Side-chain requirements of a minibinder for an NlpC/P60 domain

A surface that mixes nonpolar and charged groups poses a problem of balance: a binder must cover the former without stripping the latter of water and leaving them unpaired. The site considered here, on an NlpC/P60 domain-containing protein from Betaproteobacteria, is such a surface, formed from helices, strands and adjoining loops. The starting minibinder has 86 residues and meets it with three helices. All structures and all effects of mutation described here are inferred from computational predictions, not measured.

Target sequence: MQKHLPLLLVILFSACVSSRPGASSYQTGQADPAMNELAVYAISLAGTPYKYGGMSPESGFDCSGFVGHVFKQTLGESLPRSTAEISRRGVKLDEDSLLPGDLVFYNTLNRSYSHVGIYLGDGQFIHSPSTGKSVTVVNMNESYWRKRYNGARRIKP

Starting binder sequence: SRSEAREILELFKKFMSKKDFKEYQKYKRKLRKARRKIRKAKKNGKNKKKYEKYRREFRSIQKEFRAFLRSKSPLYEEYRKKYRKQ

Co-folded model of the target and the binder:
């Protein structure tokens, strides 16, 4: 298969393969005021009780209810109700590409994408964990969370 | 736990002025009290109007708190830029 001239064409085509210039790593968390507002609001909800099926700060949150509330209030973004559906939204990320405001997913119920939190930077995320607990910040490098990591998503504004 | 709550408290101290942090704590106290009223009214089950009143009061305080936090988010951005480089 000889054709080729096309080193130049391939390069041009490969440059066009860069999927979304506007979806580059520069957009989120570093200079994006909306993601800073999102992070500050998420942190301010610390201490809110966990509630199974909960979606409000006055009655409590489950894990996806917490994330959905934060995104709705700060970005006007309506995320799906379930963690599994949220895990299919936005752009998939490698762990090395995480920025504040990105979603992190965990297998906590022997099911992929059964738990979700909001990345805050510096290996930390905030979440509504489980019955009897409250919204809190945890370190991704703790053994429990490291073993259960299921990937990450960036929800664009 | 309590140590995790302290970490979050220390984070907010790092990017807010002393005055703003006192206001932040005041909102947090108001919301805790309001949530407690809601919980008690639900437990009694006797007066649906009181339960709904307390929920509206919570949401009003929360709305003010969100406006306050939005006004402080540029300070968080400055904090993140500083510590991101390190």
């Amino acid at each position: 298969m000889q054709k080729h001239l096309p080193l130049l064409l391939v390069i041009l085509f490969s440059a066009c393969v860069s999927s979304r210039p506007g979806a580059s790593s520069y957009q989120t968390g570093q200079a994006d005021p909306a993601m800073n507002e999102l992070a500050v609001y998420a942190i301010s909800l610390a201490g809110t009780p966990y509630k199974y099926g909960g979606m409000s700060p006055e009655s409590g949150f489950d894990c996806s209810g917490f994330v959905g509330h934060v995104f709705k209030q700060t970005l006007g973004e309506s995320l799906p109700r379930s963690t599994a559906e949220i895990s299919r939204r936005g752009v998939k990320l490698d762990e090395d590409s995480l920025l504040p405001g990105d979603l992190v997913f965990y297998n906590t119920l022997n099911r992929s994408y059964s738990h979700v939190g909001i990345y805050l930077g510096d290996g930390q995320f905030i979440h509504s964990p489980s019955t009897g607990k409250s919204v809190t910040v945890v370190n991704m490098n703790e053994s429990y969370w490291r073993k259960r990591y299921n990937g990450a998503r960036r929800i664009k504004p | 736990s309590r140590s995790e709550a302290r970490e979050i408290l220390e984070l907010f101290k790092k990017f807010m002025s002393k005055k703003d942090f006192k206001e932040y704590q005041k909102y947090k106290r108001k919301l805790r009290k309001a949530r407690r009223k809601i919980r008690k009214a639900k437990k009694n089950g006797k007066n649906k109007k009181k339960y709904e009143k307390y929920r509206r009061e919570f949401r009003s305080i929360q709305k003010e708190f969100r406006a306050f936090l939005r006004s402080k988010s540029p300070l968080y951005e400055e904090y993140r830029k500083k510590y991101r480089k390190q």

Each step introduces one or more mutations into the current lead, the best design up to that point, and is judged against it.

1. If you make E4A/L11I in the starting binder, predicted binding to the target goes up. Both positions lie in the first helix. Binder E4 packs against target T136 and hydrogen-bonds to it, whereas alanine only grazes it; binder L11 rests on target I43, which isoleucine scarcely reaches. These lighter contacts do not explain the gain, and neither mutation can be credited alone. Both are carried forward in the current lead.

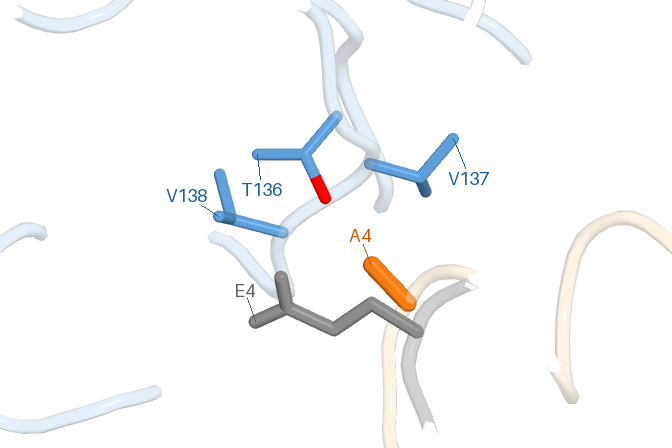
E4A near target T136, V137 and V138, with the old side chain in gray, the new one in orange and target residues in blue, as in all close-ups. These views use one predicted model apiece and draw its polar contacts as dashes; the text counts only contacts that most of the models share.

2. With R66N, the predicted association with the target seems to deteriorate sharply. From the binder's third helix, R66 lies against target Y41 and Q73 and hydrogen-bonds to the latter. Asparagine keeps the contact with Y41 but loses Q73. Although polar, it is probably too short to serve both residues. The lead is unchanged.

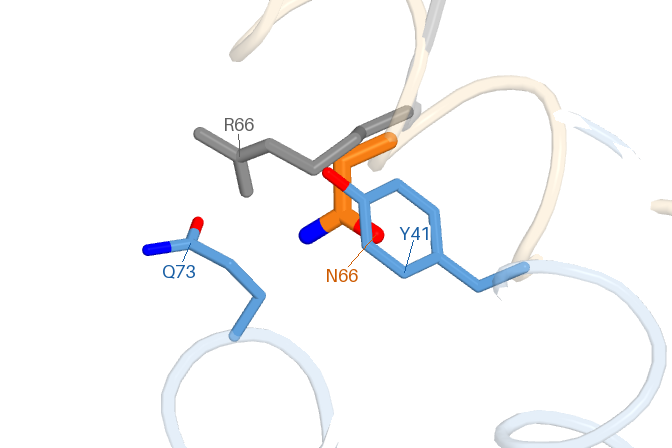
R66N with target Y41 and Q73.

3. Consider K28R/R80L. Relative to the current lead, the computed affinity is greatly lowered. K28, in the binder's second helix, hydrogen-bonds to the backbone of target S44 and A46; arginine retains only the bond to A46, perhaps because its flat guanidinium group fits less well than a compact amine. In the third helix, L80 packs on target P100 as R80 does, while binder E77 loses target N36. The blame cannot be apportioned, and both mutations are dropped.

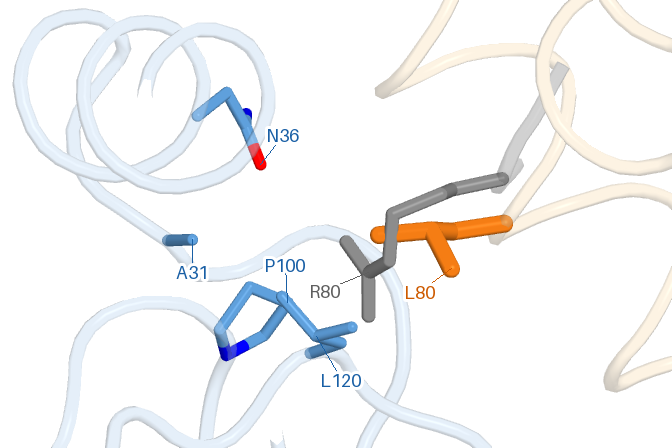
R80L with target A31, N36, P100 and L120.

4. The binder bearing K28A/E77G is predicted to stick to the target less well than the current lead. Alanine cannot make the lysine's hydrogen bonds to the backbone of target S44 and A46, and has no persistent contact. Glycine, in the third helix, gives up most of the glutamate's packing on target N36, though binder Y76 gains target A39. The lost hydrogen bonds are a plausible cause, but this pair alone cannot establish it. The lead stands.

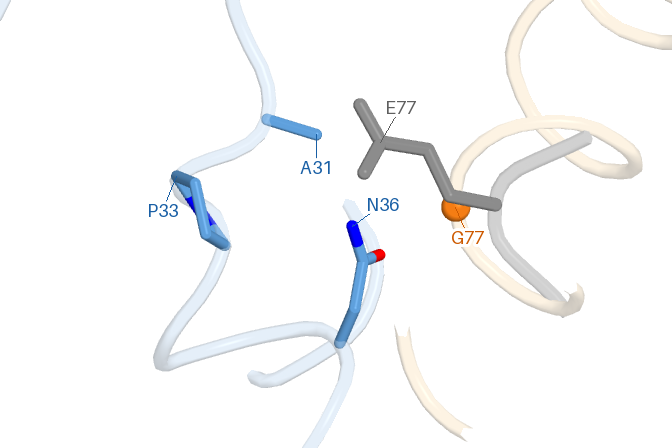
E77G with target A31, P33 and N36.

5. Next to the current lead, the L69N/R70F variant is expected to bind far worse. In the third helix, binder L69 nestles against target V40, Y41 and S44; polar asparagine only brushes V40 and S44. Phenylalanine still lies on target E37 but cannot replace the salt bridge made by R70. The binder shifts, and its F12 loses target V40. Lost nonpolar packing and lost charge pairing could each contribute, and the variant is set aside.

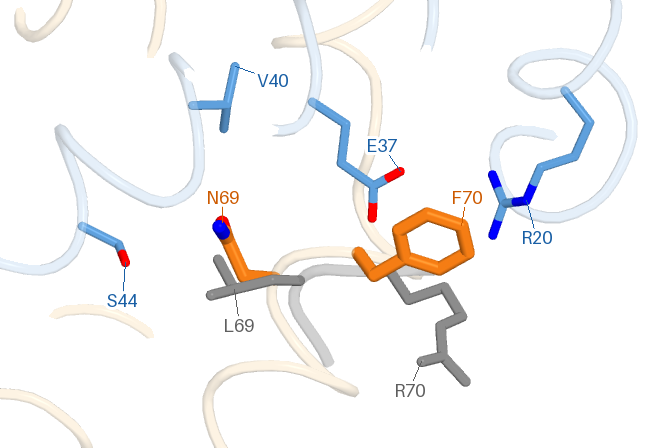
L69N/R70F with target R20, E37, V40 and S44, the old binder being laid onto the new pose.

6. If you make F58R/Q62M, modelled binding goes down steeply. Binder F58, in the third helix, covers target loop residues P57 and E58; arginine trades this packing for a salt bridge to E58. Binder Q62 hydrogen-bonds to target Y41 and touches P57, whereas methionine merely packs on Y41. The binder moves, breaking the hydrogen bonds from its K28 and R35 to the backbone of target A46 and P57, respectively. New charge pairing evidently does not compensate, and neither mutation is kept.

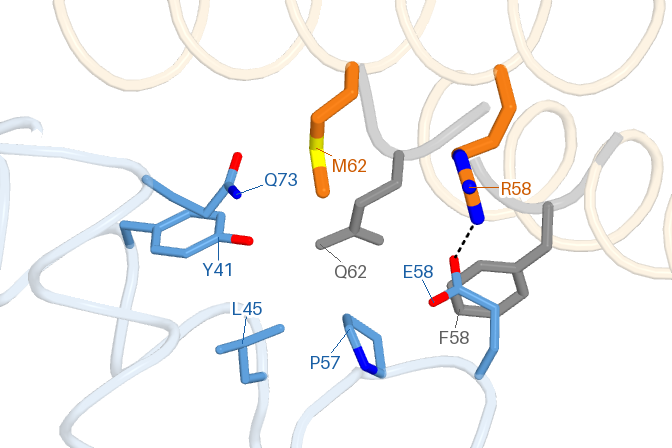
F58R/Q62M with target Y41, L45, P57, E58 and Q73.

7. With S73T/Y76V, the computed association seems to weaken greatly. Binder S73 sits against target E37, a contact that threonine does not sustain. Further along the third helix, binder Y76 spreads over target N36, V40 and I43, while valine barely reaches N36. Binder L69 also loses target Y41. Removing the ring may be costly, but both replacements are β-branched and less suited to a helix, so either could matter. The lead remains as it was.

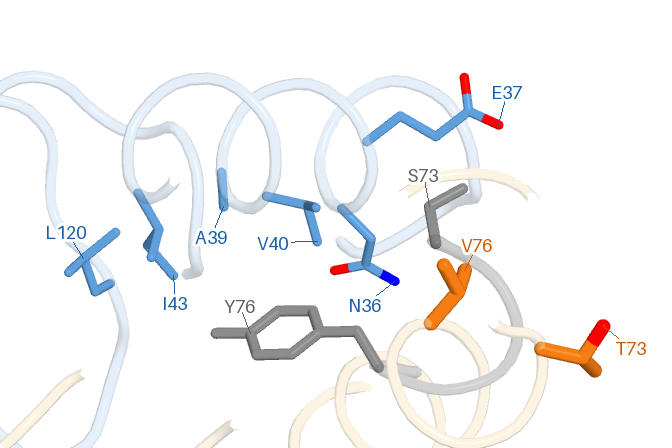
S73T/Y76V with target N36, E37, A39, V40, I43 and L120.

8. Consider K14N. Relative to the current lead, the predicted affinity is neither appreciably raised nor lowered. Neither residue at this first-helix position makes a lasting contact with the target, which is consistent with the indifference to losing a positive charge. The lead keeps its lysine.

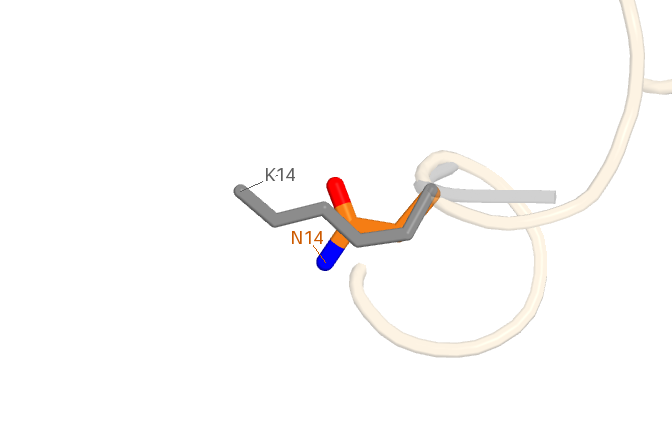
K14N, with no target residue close enough to be drawn.

9. The binder bearing F12A/R70Y is expected to stick far worse than the current lead. Binder F12 reaches from the first helix onto target V40, I43 and S44, and binder R70 pairs with target E37. The variant cannot be placed reliably on the target, so its contacts are unknown. Alanine presumably leaves nonpolar surface uncovered, and tyrosine offers no positive charge, but their separate effects are unresolved. Both are discarded.

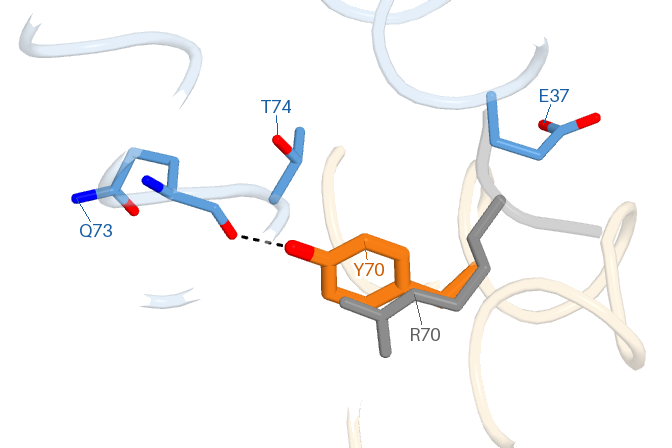
R70Y with target E37, Q73 and T74.

10. Next to the current lead, the F58L variant is predicted to bind worse. Leucine keeps the phenylalanine's contact with target E58 but loses P57. The binder shifts: its R35 forms a salt bridge with target E58, while its K28 and R35 lose their bonds to the backbone of target A46 and P57, as in step 6. Aromatic rings pack well against proline, and this single mutation suggests that nonpolar character alone is insufficient here. F58 is retained.

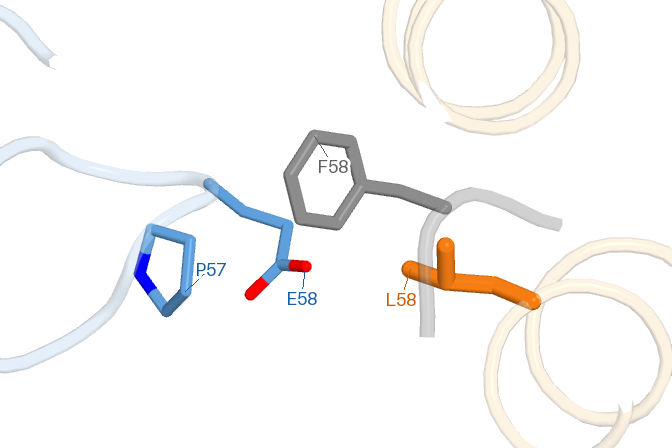
F58L with target P57 and E58.

11. If you make Q62M/R80L, predicted binding goes down. Methionine preserves the contact of binder Q62 with target P57 but not its hydrogen bond to Y41. Leucine only skims target P100, L120 and G121, where binder R80 packs on P100. Q62M has now lost the hydrogen bond in two settings, although never as the sole mutation. The lead does not change.

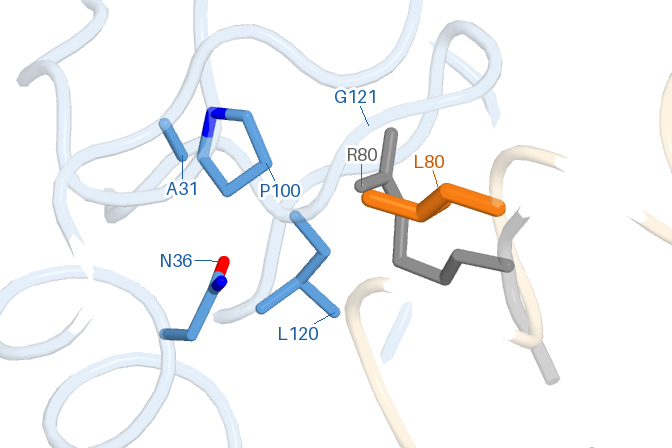
R80L with target A31, N36, P100, L120 and G121.

12. With E64K/R80L, the modelled association seems to deteriorate. Position 64, in the binder's third helix, has no stable target contact with either charge, and L80 keeps the packing on target P100. Elsewhere, binder Y76 gains target A39 and binder F12 loses target V40. The contacts give no clear explanation. R80L is common to three weaker variants, which casts suspicion on it without isolating it. Neither mutation is adopted.

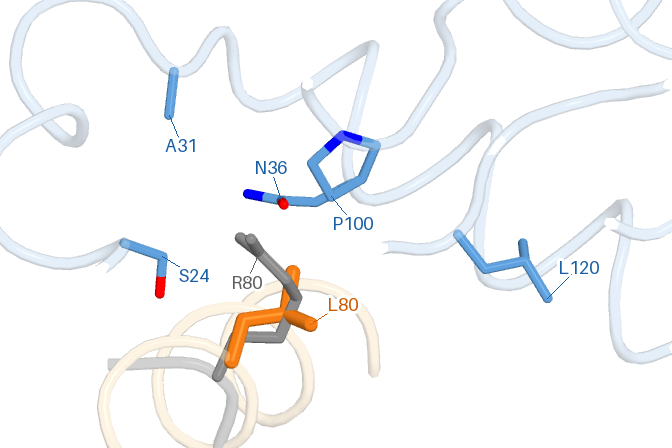
R80L with target S24, A31, N36, P100 and L120.

13. Consider A4V/F58I. Relative to the current lead, the expected affinity is sharply lowered. Valine adds bulk where binder A4 just touches target T136, and isoleucine replaces the binder ring that covers target P57 and E58. No dependable binding arrangement emerges, so new contacts cannot be assigned. Step 10 makes the missing ring a reasonable suspect, though valine may also contribute. The lead is kept.

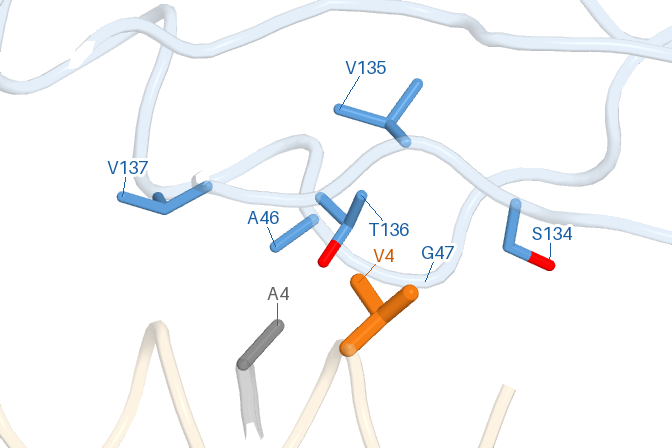
A4V with target A46, G47 and S134 to V137, the variant being laid onto the earlier design's pose.

14. The binder bearing R35Y/R55Y is predicted to stick far worse than the current lead. R35, in the binder's second helix, packs on target P49 and hydrogen-bonds to the backbone of P57; binder R55, in the third, forms a salt bridge with target E58. The variant's position on the target is too uncertain to interpret. Two rigid, neutral rings probably suit this acidic loop less well than flexible cations, but neither mutation is isolated, and neither is retained.

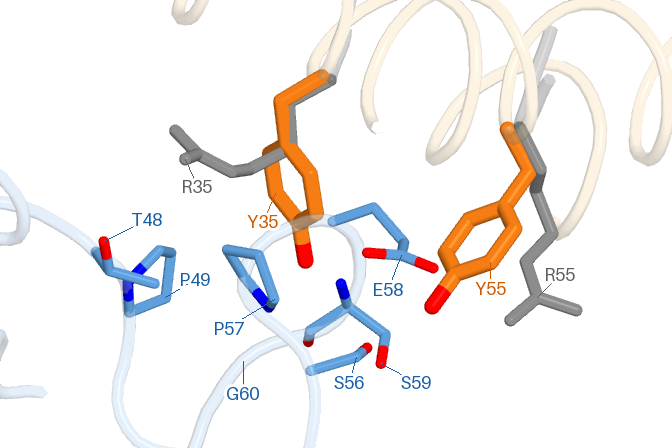
R35Y/R55Y with target T48, P49 and S56 to G60, the variant being laid onto the earlier design's pose.

15. Next to the current lead, the R66V/R84K variant binds far worse in the prediction. Valine, like asparagine in step 2, touches target Y41 but loses Q73. The binder shifts, with its F12 leaving target V40 and its L69 leaving Y41. Binder position 84, late in the third helix, has no regular contact before or after, so the shortening at position 66 is the likelier cause. Both arginines stay.

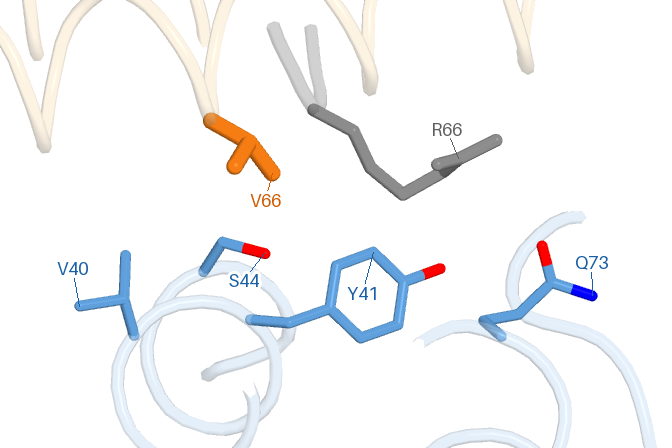
R66V with target V40, Y41, S44 and Q73.

16. If you make R55K, predicted binding stays about where it is. The salt bridge from binder R55 to target E58 gives way to a glancing contact, while binder R59 gains packing on E58. That particular bridge thus appears dispensable, perhaps because lysine preserves the charge and R59 remains close by. The lead keeps R55.

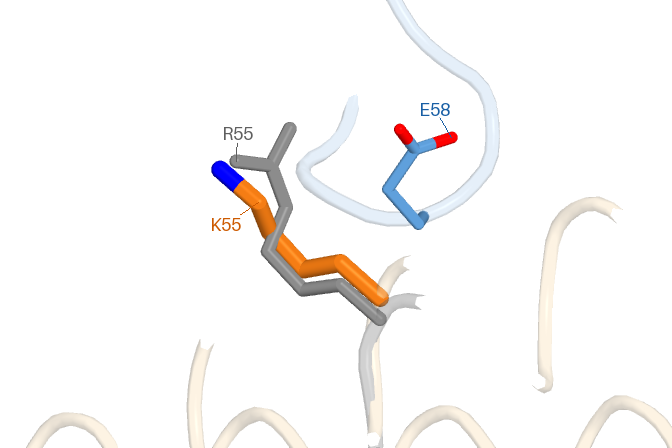
R55K with target E58.

17. With E77G, the predicted association seems to improve. Glycine barely meets target N36, on which binder E77 packs, but binder S73 now contacts N36 and binder Y76 gains target A39. Removing the side chain may let these neighbours settle against the target helix, outweighing glycine's usual cost to helical stability. The result also points to K28A as the harmful mutation in step 4. E77G is carried forward.

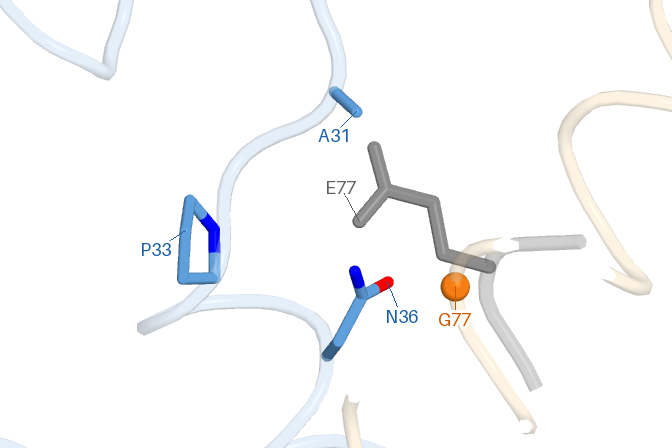
E77G with target A31, P33 and N36.

The best design overall carries E4A/L11I/E77G. It is predicted to bind far better than the starting design, and its interface is modelled with confidence.

Final binder sequence: SRSAAREILEIFKKFMSKKDFKEYQKYKRKLRKARRKIRKAKKNGKNKKKYEKYRREFRSIQKEFRAFLRSKSPLYGEYRKKYRKQ

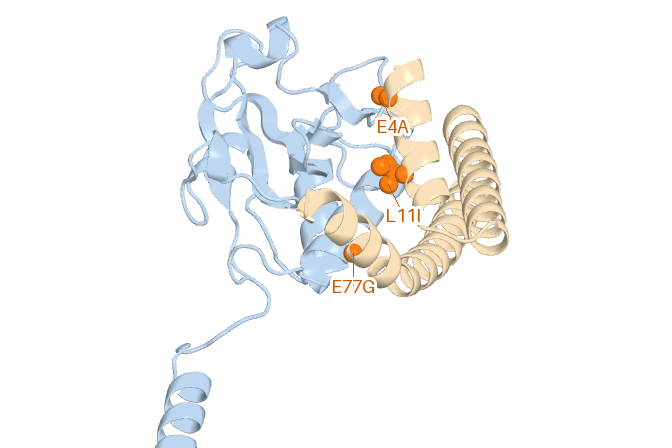
The whole final complex, with the target in pale blue, the binder in pale orange and the side chains that differ from the start as orange spheres.

The predictions favor a binder that covers the target's helical face around V40, Y41, I43 and S44 with large hydrophobic side chains and secures its margins with polar ones. Binder F12, L69 and Y76 supply that cover, although each was replaced only alongside another mutation. The evidence is more direct for a long hydrogen-bond donor at binder position 66, spanning target Y41 and Q73; an aromatic ring at position 58, over target P57; and a lysine at position 28, facing the backbone of target S44 and A46.

With less certainty, the predictions also favor binder R70 opposite target E37, binder Q62 beside target Y41, and binder R35 against the target's loops. Binder position 55 accepts either lysine or arginine, and position 14 tolerates asparagine. Less bulk is preferred at binder position 77, beside target N36, and A4 and I11 are favored as a pair. The changes to avoid are shortening R66 or K28, replacing F58 with a nonaromatic residue and, more tentatively, thinning the hydrophobic cover or exchanging the binder's interfacial arginines for aromatic or aliphatic side chains.